A helical minibinder against small ribosomal subunit protein eS12

The starting design was a 64-residue minibinder that laid two helices against a mostly helical face of its target, small ribosomal subunit protein eS12. Every structure and binding outcome described here was computed rather than measured.

Target sequence: MAEEGIAAGGVMDVNTALQEVLKTALIHDGLARGIREAAKALDKRQAHLCVLASNCDEPMYVKLVEALLAEHQINLIKVDDNKKLGEWVGLCKIDREGKPRKVVGCSCVVVKDYGKESQAKDVIEEYFKCKK

Starting design: DDESEELKRDIKDILIREIKRLKRRAKNGDEETRKTLRTLMKIVKEFAKDFGDDPELEEVLFNN

Predicted structure:
């Protein structure tokens, strides 16, 4: 659910922070992309954050993953569009104008390794502290 | 479709392990663990037919 852009005063919004966190984790090979990889990461106790798309094509598996997340007490963010999630985690081609093409939808992503400390990671952590 | 069957098998194995783990923890009296177990089992039971006939899955779902 997108509410707003970056607020006056330099506060990064959660959606922007999420995109940065996923980008950093992808660069450091810290993502599990897709239901199979996500479930395996949960089983191995490697998951720190899960992102689920609300418009998934595999609702049975998403429900099962949600139950596992709750059992493991893993932080969860839902996004509205599996194509946007796929784009954010690199399941696309980039054209010469810098725009994504051939985006593959992604229903579930798990962060196994954030990579580097960042303002984006801090925003995500603060989001979960306030949501509790 | 061979990838779809491998996905089902991987997920099923994970779920069986997690249910067994939760049952052991639930015997030690933690109400939150019992609630988590009931929720997970309810969801897995809803999709049990999709996993096919598996005696181990049926045992963990219906034998307690």
């Amino acid at each position: 659910m997108a509410e707003e852009g970056i607020a006056a005063g330099g506060v990064m919004d959660v959606n922007t922070a999420l995109q940065e966190v996923l980008k950093t984790a992808l660069i450091h090979d810290g993502l599990a992309r897709g239901i199979r990889e996500a479930a395996k990461a949960l089983d191995k106790r490697q998951a720190h954050l899960c992102v689920l798309a609300s418009n998934c094509d595999e609702p049975m598996y998403v429900k099962l993953v949600e139950a596992l997340l709750a059992e493991h007490q893993i932080n969860l963010i839902k996004v509205d569009d599996n194509k946007k999630l796929g784009e954010w985690v690199g399941l696309c081609k980039i054209d010469r104008e810098g725009k994504p093409r051939k985006v593959v939808g992604c229903s579930c992503v798990v962060v196994k390794d954030y990579g580097k400390e960042s303002q984006a990671k801090d925003v995500i952590e603060e989001y979960f502290k306030c949501k509790k | 479709d061979d990838e779809s069957e491998e996905l089902k098998r991987d997920i099923k194995d994970i779920l069986i392990r997690e249910i067994k783990r939760l049952k052991r923890r639930a015997k030690n009296g933690d109400e939150e663990t019992r609630k988590t177990l009931r929720t997970l089992m309810k969801i897995v039971k809803e999709f049990a037919k999709d996993f096919g006939d598996d005696p181990e899955l049926e045992e963990v779902l219906f034998n307690n």

On the binder's first helix, Leu7 and Ile11 rested against target Tyr61, Ile14 against target Ala39 and Asp43, and Leu15 against target Leu64 and Leu68. Salt bridges ran alongside, from binder Asp10 to target Arg36 and Lys40, and from binder Arg17 to target Asp43. Binder Glu18 paired with target Arg45 but also lay near the target's acidic Asp43 and Glu71. From the second helix, Ile43 and Phe47 together covered target Met60, Lys63 and Leu64.

In round 1, given I11T, the model expected diminished binding. Binder Ile11 had leaned on target Tyr61, and with threonine there the binder could not be placed reliably. Threonine is smaller and carries a hydroxyl, so it probably made a poor partner for this largely nonpolar surface. The starting design remained the running best.

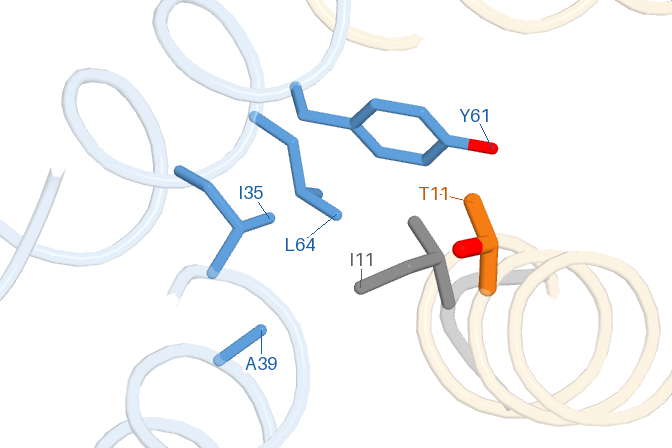
I11T, with the old side chain in gray, the new one in orange, and target Ile35, Ala39, Tyr61 and Leu64 in blue. Dashes in these pictures mark polar contacts in a single prediction; the text goes by what most predictions agree on, which may be fewer bonds.

In round 2, the complex formed with the binder bearing E3Q was predicted to be about as tight as with the running best. Binder Glu3, at the start of the first helix, had made a backbone hydrogen bond with target Arg36, whereas glutamine held no lasting contact. That bond apparently contributed little, and the mutation was not kept.

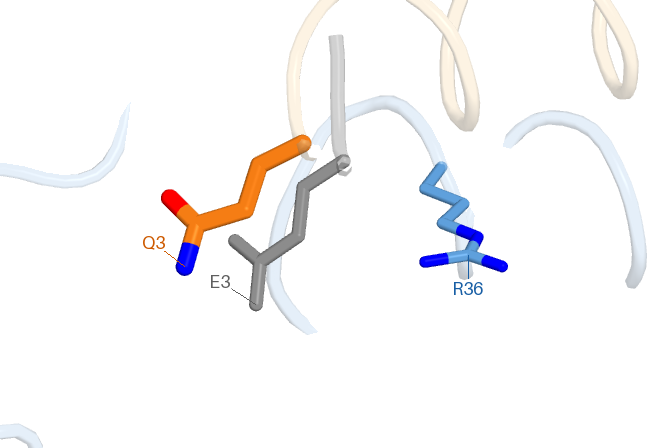
E3Q, shown with target Arg36.

With S4Y/I14V/R17F in round 3, predicted binding improved. All three mutations lay on the first helix. Ser4 had only grazed target Tyr61, while Tyr4 hydrogen-bonded to target Glu58. The smaller Val14 kept target Ala39 and exchanged Asp43 for Ile35, Arg36 and Leu64. Phe17 gave up the arginine's salt bridge and scarcely reached target Asp43.

The binder also shifted, bringing its Asp10 and Asp13 against target Arg36, with a new salt bridge from Asp13. Binder Leu7 left that arginine, and target Arg45 lost both its pairing with binder Glu18 and its like-charge encounter with binder Arg21. The new seating may explain the gain, though no single mutation can be credited. All three were carried forward.

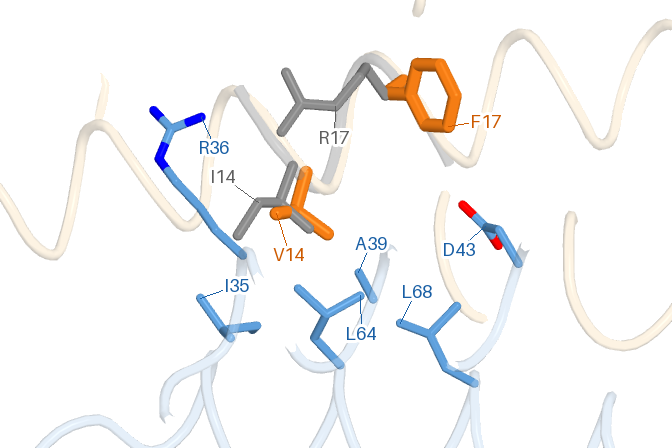
I14V and R17F, with the old binder laid onto the new pose, beside target Ile35, Arg36, Ala39, Asp43 and Leu64.

The binder with D10T, in round 4, was a far weaker predicted hit than the running best. Its Asp10 had lain against target Arg36 and formed a salt bridge with it, and the variant had no dependable pose. Neutral threonine cannot replace that charge pairing, which suggests the bridge served as an anchor. Asp10 stayed.

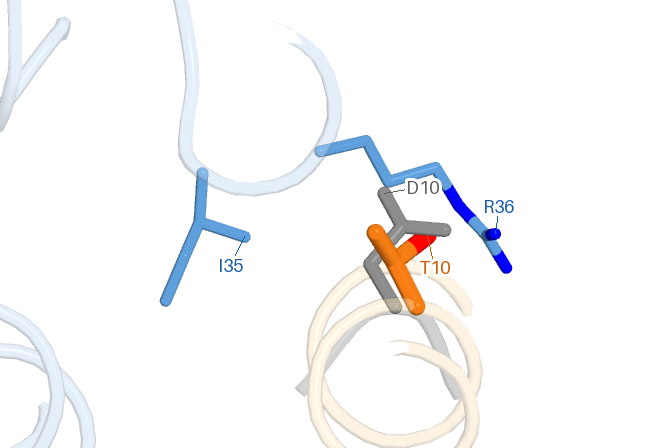
D10T, with the variant laid onto the earlier design's pose, near target Ile35 and Arg36.

Round 5 brought D13W. Relative to the running best, computed affinity was neither raised nor lowered. Binder Trp13 lost the aspartate's salt bridge to target Arg36 but lay along both Arg36 and Lys40, and binder Ile43 gained contact with target Leu64. A broad ring against those long side chains may have made up for the lost charge. The mutation was not adopted.

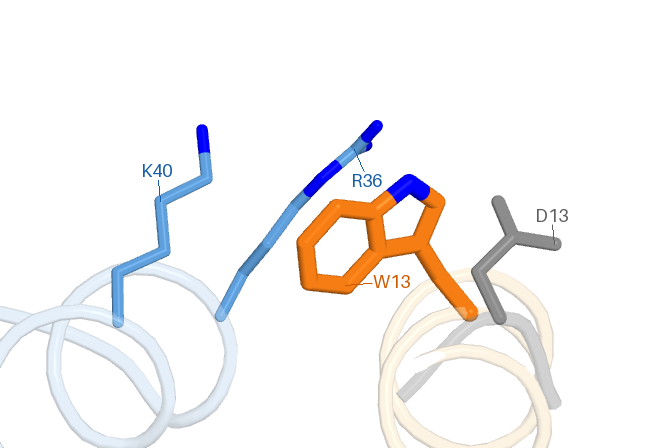
D13W beside target Arg36 and Lys40.

In round 6, the modelled interaction between the target and the E18A variant was essentially unaffected. Binder Glu18 had touched target Leu68 while holding its negative charge near target Asp43 and Glu71. Alanine removed that charge but hardly reached Leu68. Elsewhere, binder Leu7 and Phe17 gained packing, and binder Arg21 lost its salt bridge to target Glu71. Gains and losses plausibly cancelled, and the running best was unchanged.

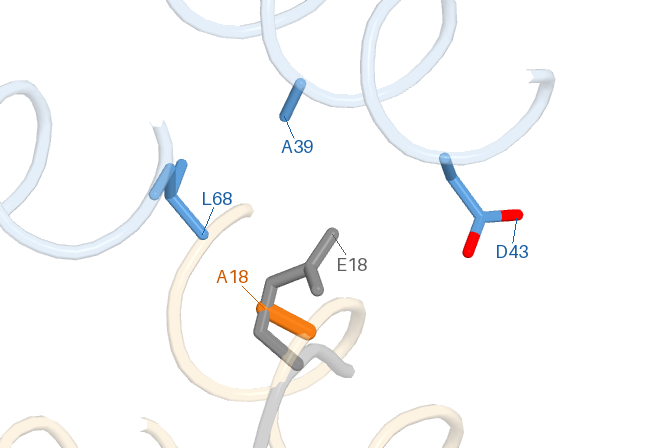
E18A with target Ala39, Asp43 and Leu68.

Given E3K/Y4M/L40Y in round 7, the model expected greatly diminished binding, and it found no convincing placement. Binder Glu3 had no stable contact by then, but Met4 could not reproduce the tyrosine's hydrogen bond to target Glu58. On the second helix, Leu40 had lightly brushed target Leu64, Ala67 and Leu68, where a tyrosine may have been too large. The effects could not be separated, and all three were dropped.

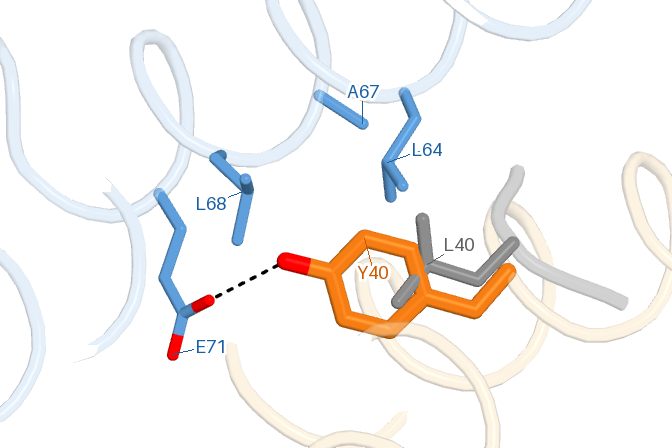
L40Y facing target Leu64, Ala67, Leu68 and Glu71.

In round 8, the complex with the binder bearing D10E/L15Q/E18H was predicted to be much looser than with the running best. No trustworthy pose emerged. Glu10 kept the charge that paired with target Arg36 but changed its reach, Gln15 put a polar amide where leucine had met target Leu64, and His18 replaced a side chain resting on target Leu68. Any of these could have contributed, and none was kept.

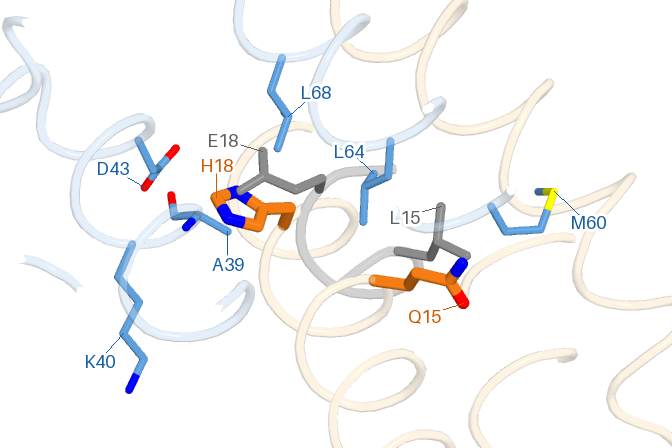
E18H and L15Q among target Ala39, Lys40, Asp43, Met60, Leu64 and Leu68.

With L15I in round 9, predicted binding weakened. Both side chains touched target Leu64, so the contacts alone did not explain the loss. Isoleucine branches closer to the backbone and may have fitted this helical site less comfortably. The binder retained Leu15.

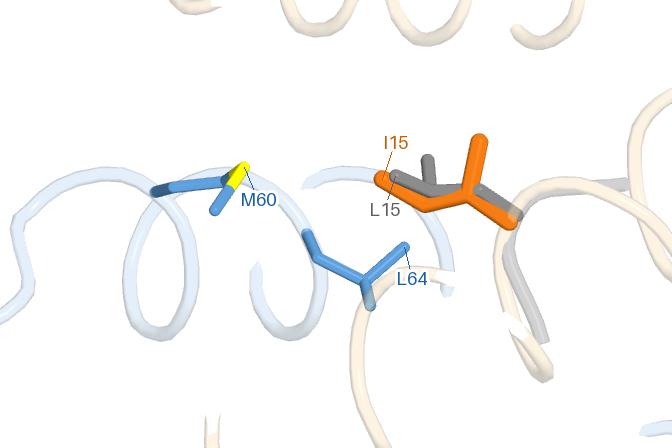
L15I next to target Met60 and Leu64.

The binder with I11R/R21P/R25F, in round 10, was computed to be a much weaker hit, and its position on the target was uncertain. Arg11 put a long, charged side chain where isoleucine had nestled against target Glu58, Met60 and Tyr61. The other mutations removed the salt bridges from binder Arg21 to target Asp43 and Glu71 and from binder Arg25 to target Glu71. Proline also tends to break helices. With several plausible causes, none could be singled out, and the set was discarded.

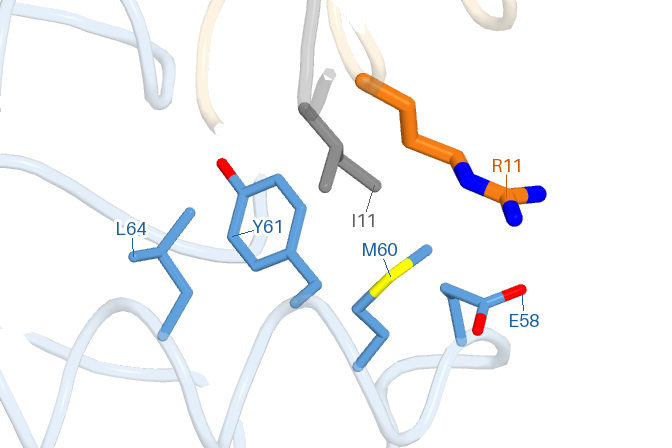
I11R, with the variant laid onto the earlier design's pose, near target Glu58, Met60, Tyr61 and Leu64.

In round 11, the predicted interaction between the target and the I11Y variant suffered. Binder Tyr11 contacted target Met60, Tyr61 and Leu64 and hydrogen-bonded to the Met60 backbone. However, the isoleucine's contact with target Glu58 went, as did that of binder Thr36 with target Glu71. Together with the threonine result, this suggested a site suited to a medium-sized aliphatic side chain. Ile11 stayed.

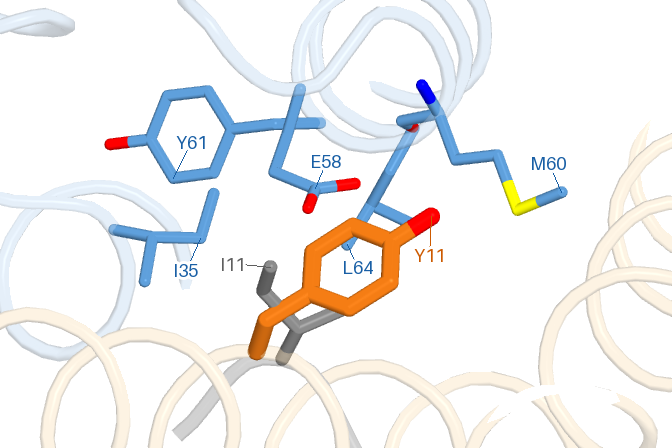
I11Y with target Ile35, Glu58, Met60, Tyr61 and Leu64.

Given D10R in round 12, the model expected sharply diminished binding and could not settle on a pose. The mutation put a positive charge where the binder's aspartate had paired with target Arg36. Threonine and arginine had now each been very costly alone, strengthening the inference that this salt bridge mattered. Asp10 was again retained.

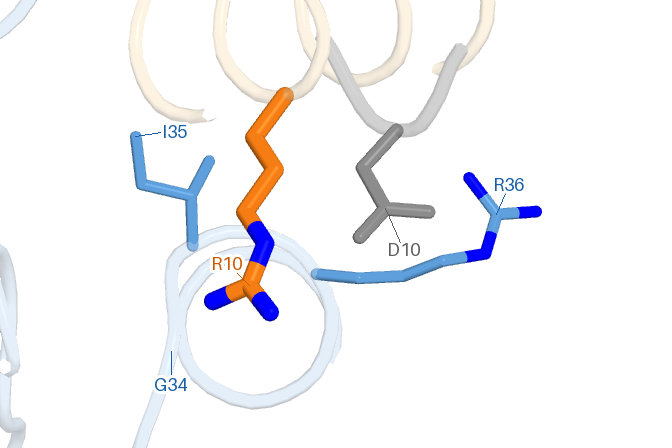
D10R beside target Gly34, Ile35 and Arg36.

In round 13, the complex with the binder bearing Y4N/V14W was predicted to be far looser, with no reliable arrangement of the partners. Binder Val14 had fitted among target Ile35, Arg36, Ala39 and Leu64, a space probably too tight for tryptophan. The shorter Asn4 may also have failed to reach target Glu58, so crowding was only one possible cause. Neither mutation was kept.

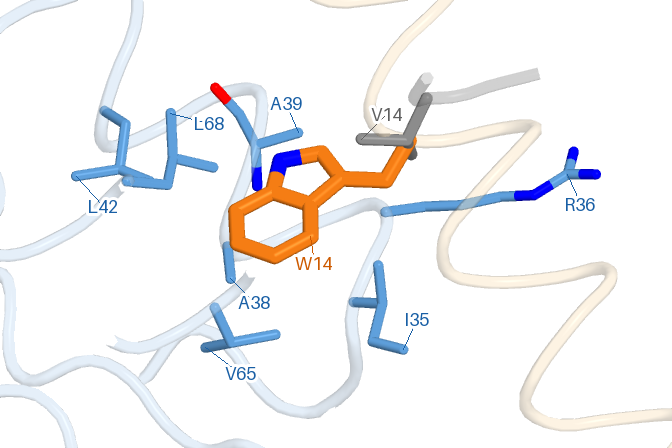
V14W among target Ile35, Arg36, Ala38, Ala39, Leu42, Val65 and Leu68.

With D13E/L15F in round 14, modelled binding weakened. Binder Glu13 preserved the salt bridge to target Arg36 but no longer packed against it, while Phe15 kept target Leu64 and added Met60. At target Asp43, packing from binder Phe17 replaced that from binder Arg21. Since position 13 had tolerated tryptophan, a preference for leucine at 15 was a reasonable but unproven reading. The pair was set aside.

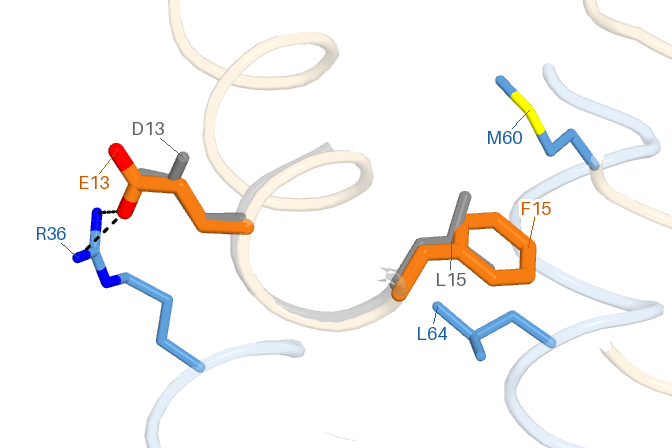
L15F and D13E with target Arg36, Met60 and Leu64.

The binder with E18Q, in round 15, was a stronger predicted hit than the running best. Glutamine kept the contact with target Leu68, removed the negative charge near target Asp43 and Glu71, and hydrogen-bonded to Asp43. Binder Leu40 also settled against target Leu64, while binder Arg21 lost its packing on target Asp43. Alanine had removed the same charge without benefit, so the gain probably came from easing repulsion while still filling the space and offering a hydrogen bond. This variant became the running best.

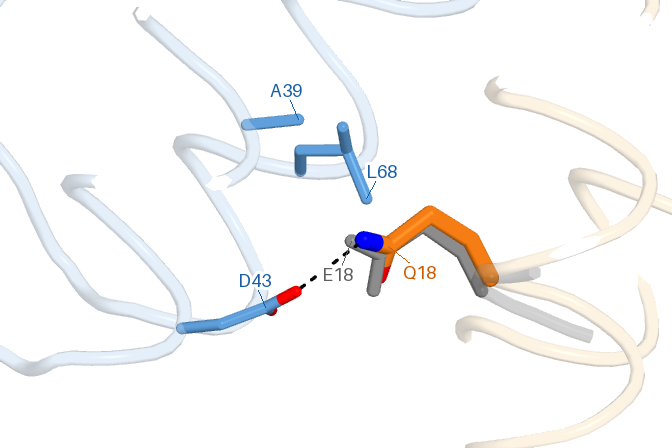
E18Q beside target Ala39, Asp43 and Leu68.

In round 16, the computed interaction between the target and the F51Y variant benefited. Neither side chain at this binder loop position held a persistent target contact, and the salt bridge from binder Arg25 to target Glu71 disappeared. The contacts did not account for the improvement. Tyr51 was carried forward.

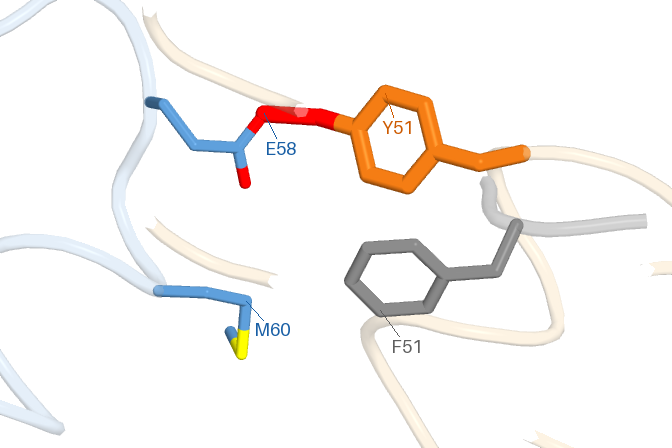
F51Y, shown with target Glu58 and Met60.

Round 17 tested E46Y. Relative to the running best, predicted affinity was lowered. Both side chains at this second-helix position lay against target Met60. Binder Arg25 even regained its bridge to target Glu71, and binder Phe47 reached target Glu58, so the contacts gave no clear reason for the loss. Glu46 remained.

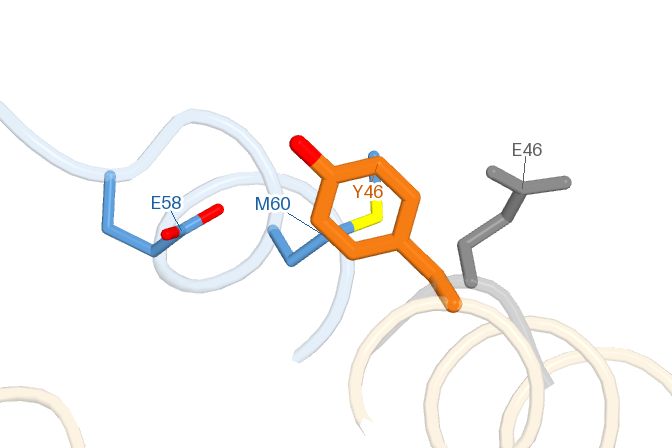
E46Y near target Glu58 and Met60.

In round 18, the interaction between the target and the Y4S/N28G/D50V variant was expected to be largely unaffected. Returning to Ser4 removed the hydrogen bond to target Glu58, and binder position 28 had no regular partner before or after. Binder Val50 and Tyr51 gained contact with target Met60, and salt bridges formed from binder Arg25 to target Glu71 and from binder Glu46 to target Lys63. Either these offset the lost bond or that bond mattered little. The mutations were not taken up.

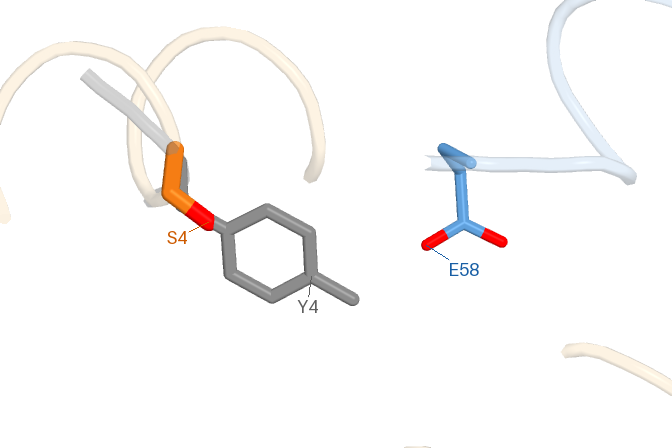
Y4S, shown with target Glu58.

Given D1N/V44G in round 19, the model expected improved binding. Neither the binder's first residue nor position 44 in its second helix engaged the target consistently, before or after. The contacts left the gain unexplained, and because glycine usually destabilizes helices, it offered no general rule. Both mutations were kept.

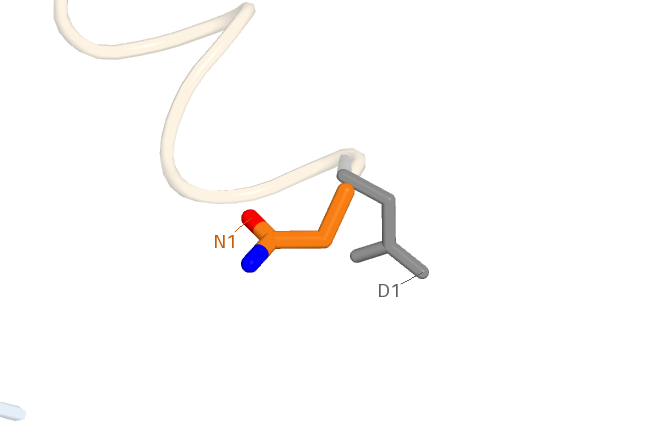
D1N, with no target residue close enough to be drawn.

The best design overall carried D1N/S4Y/I14V/R17F/E18Q/V44G/F51Y. It was predicted to bind far better than the starting design, and its interface was modelled with confidence.

Final design: NDEYEELKRDIKDVLIFQIKRLKRRAKNGDEETRKTLRTLMKIGKEFAKDYGDDPELEEVLFNN

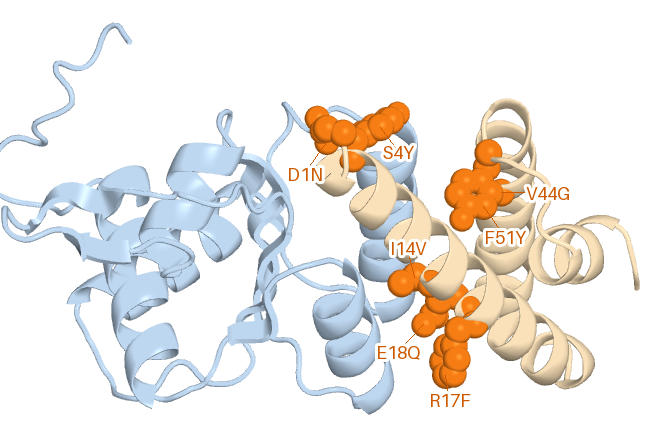
The whole final complex, with the target in pale blue, the binder in pale orange and the side chains that differ from the start as orange spheres.

The predictions favored a first helix with modestly sized aliphatic side chains at its center: Ile11 against target Glu58 and Tyr61, Val14 among target Ile35, Arg36, Ala39 and Leu64, and Leu15 on target Leu64. To one side, they favored aspartate at binder position 10 to pair with target Arg36, supported by the more replaceable binder Asp13. To the other, target Asp43 and Glu71 were best met by a neutral hydrogen-bonding glutamine at binder position 18, with binder Arg21 and, less consistently, Arg25 supplying salt bridges. Binder Tyr4 reached target Asp57 and Glu58, though its own worth was never isolated. The second helix covered target Met60, Lys63 and Leu64 through Leu40, Ile43, Glu46 and Phe47, while Tyr51 and the Asn1 and Gly44 pair helped for reasons that remained unclear.

The predictions disfavored removing or reversing the charge at binder position 10, threonine or tyrosine at 11, isoleucine at 15 and tyrosine at 46. On the weaker evidence of combined mutations, they also argued against bulky rings at 14 or 40, a polar or aromatic residue at 15, and proline within the first helix.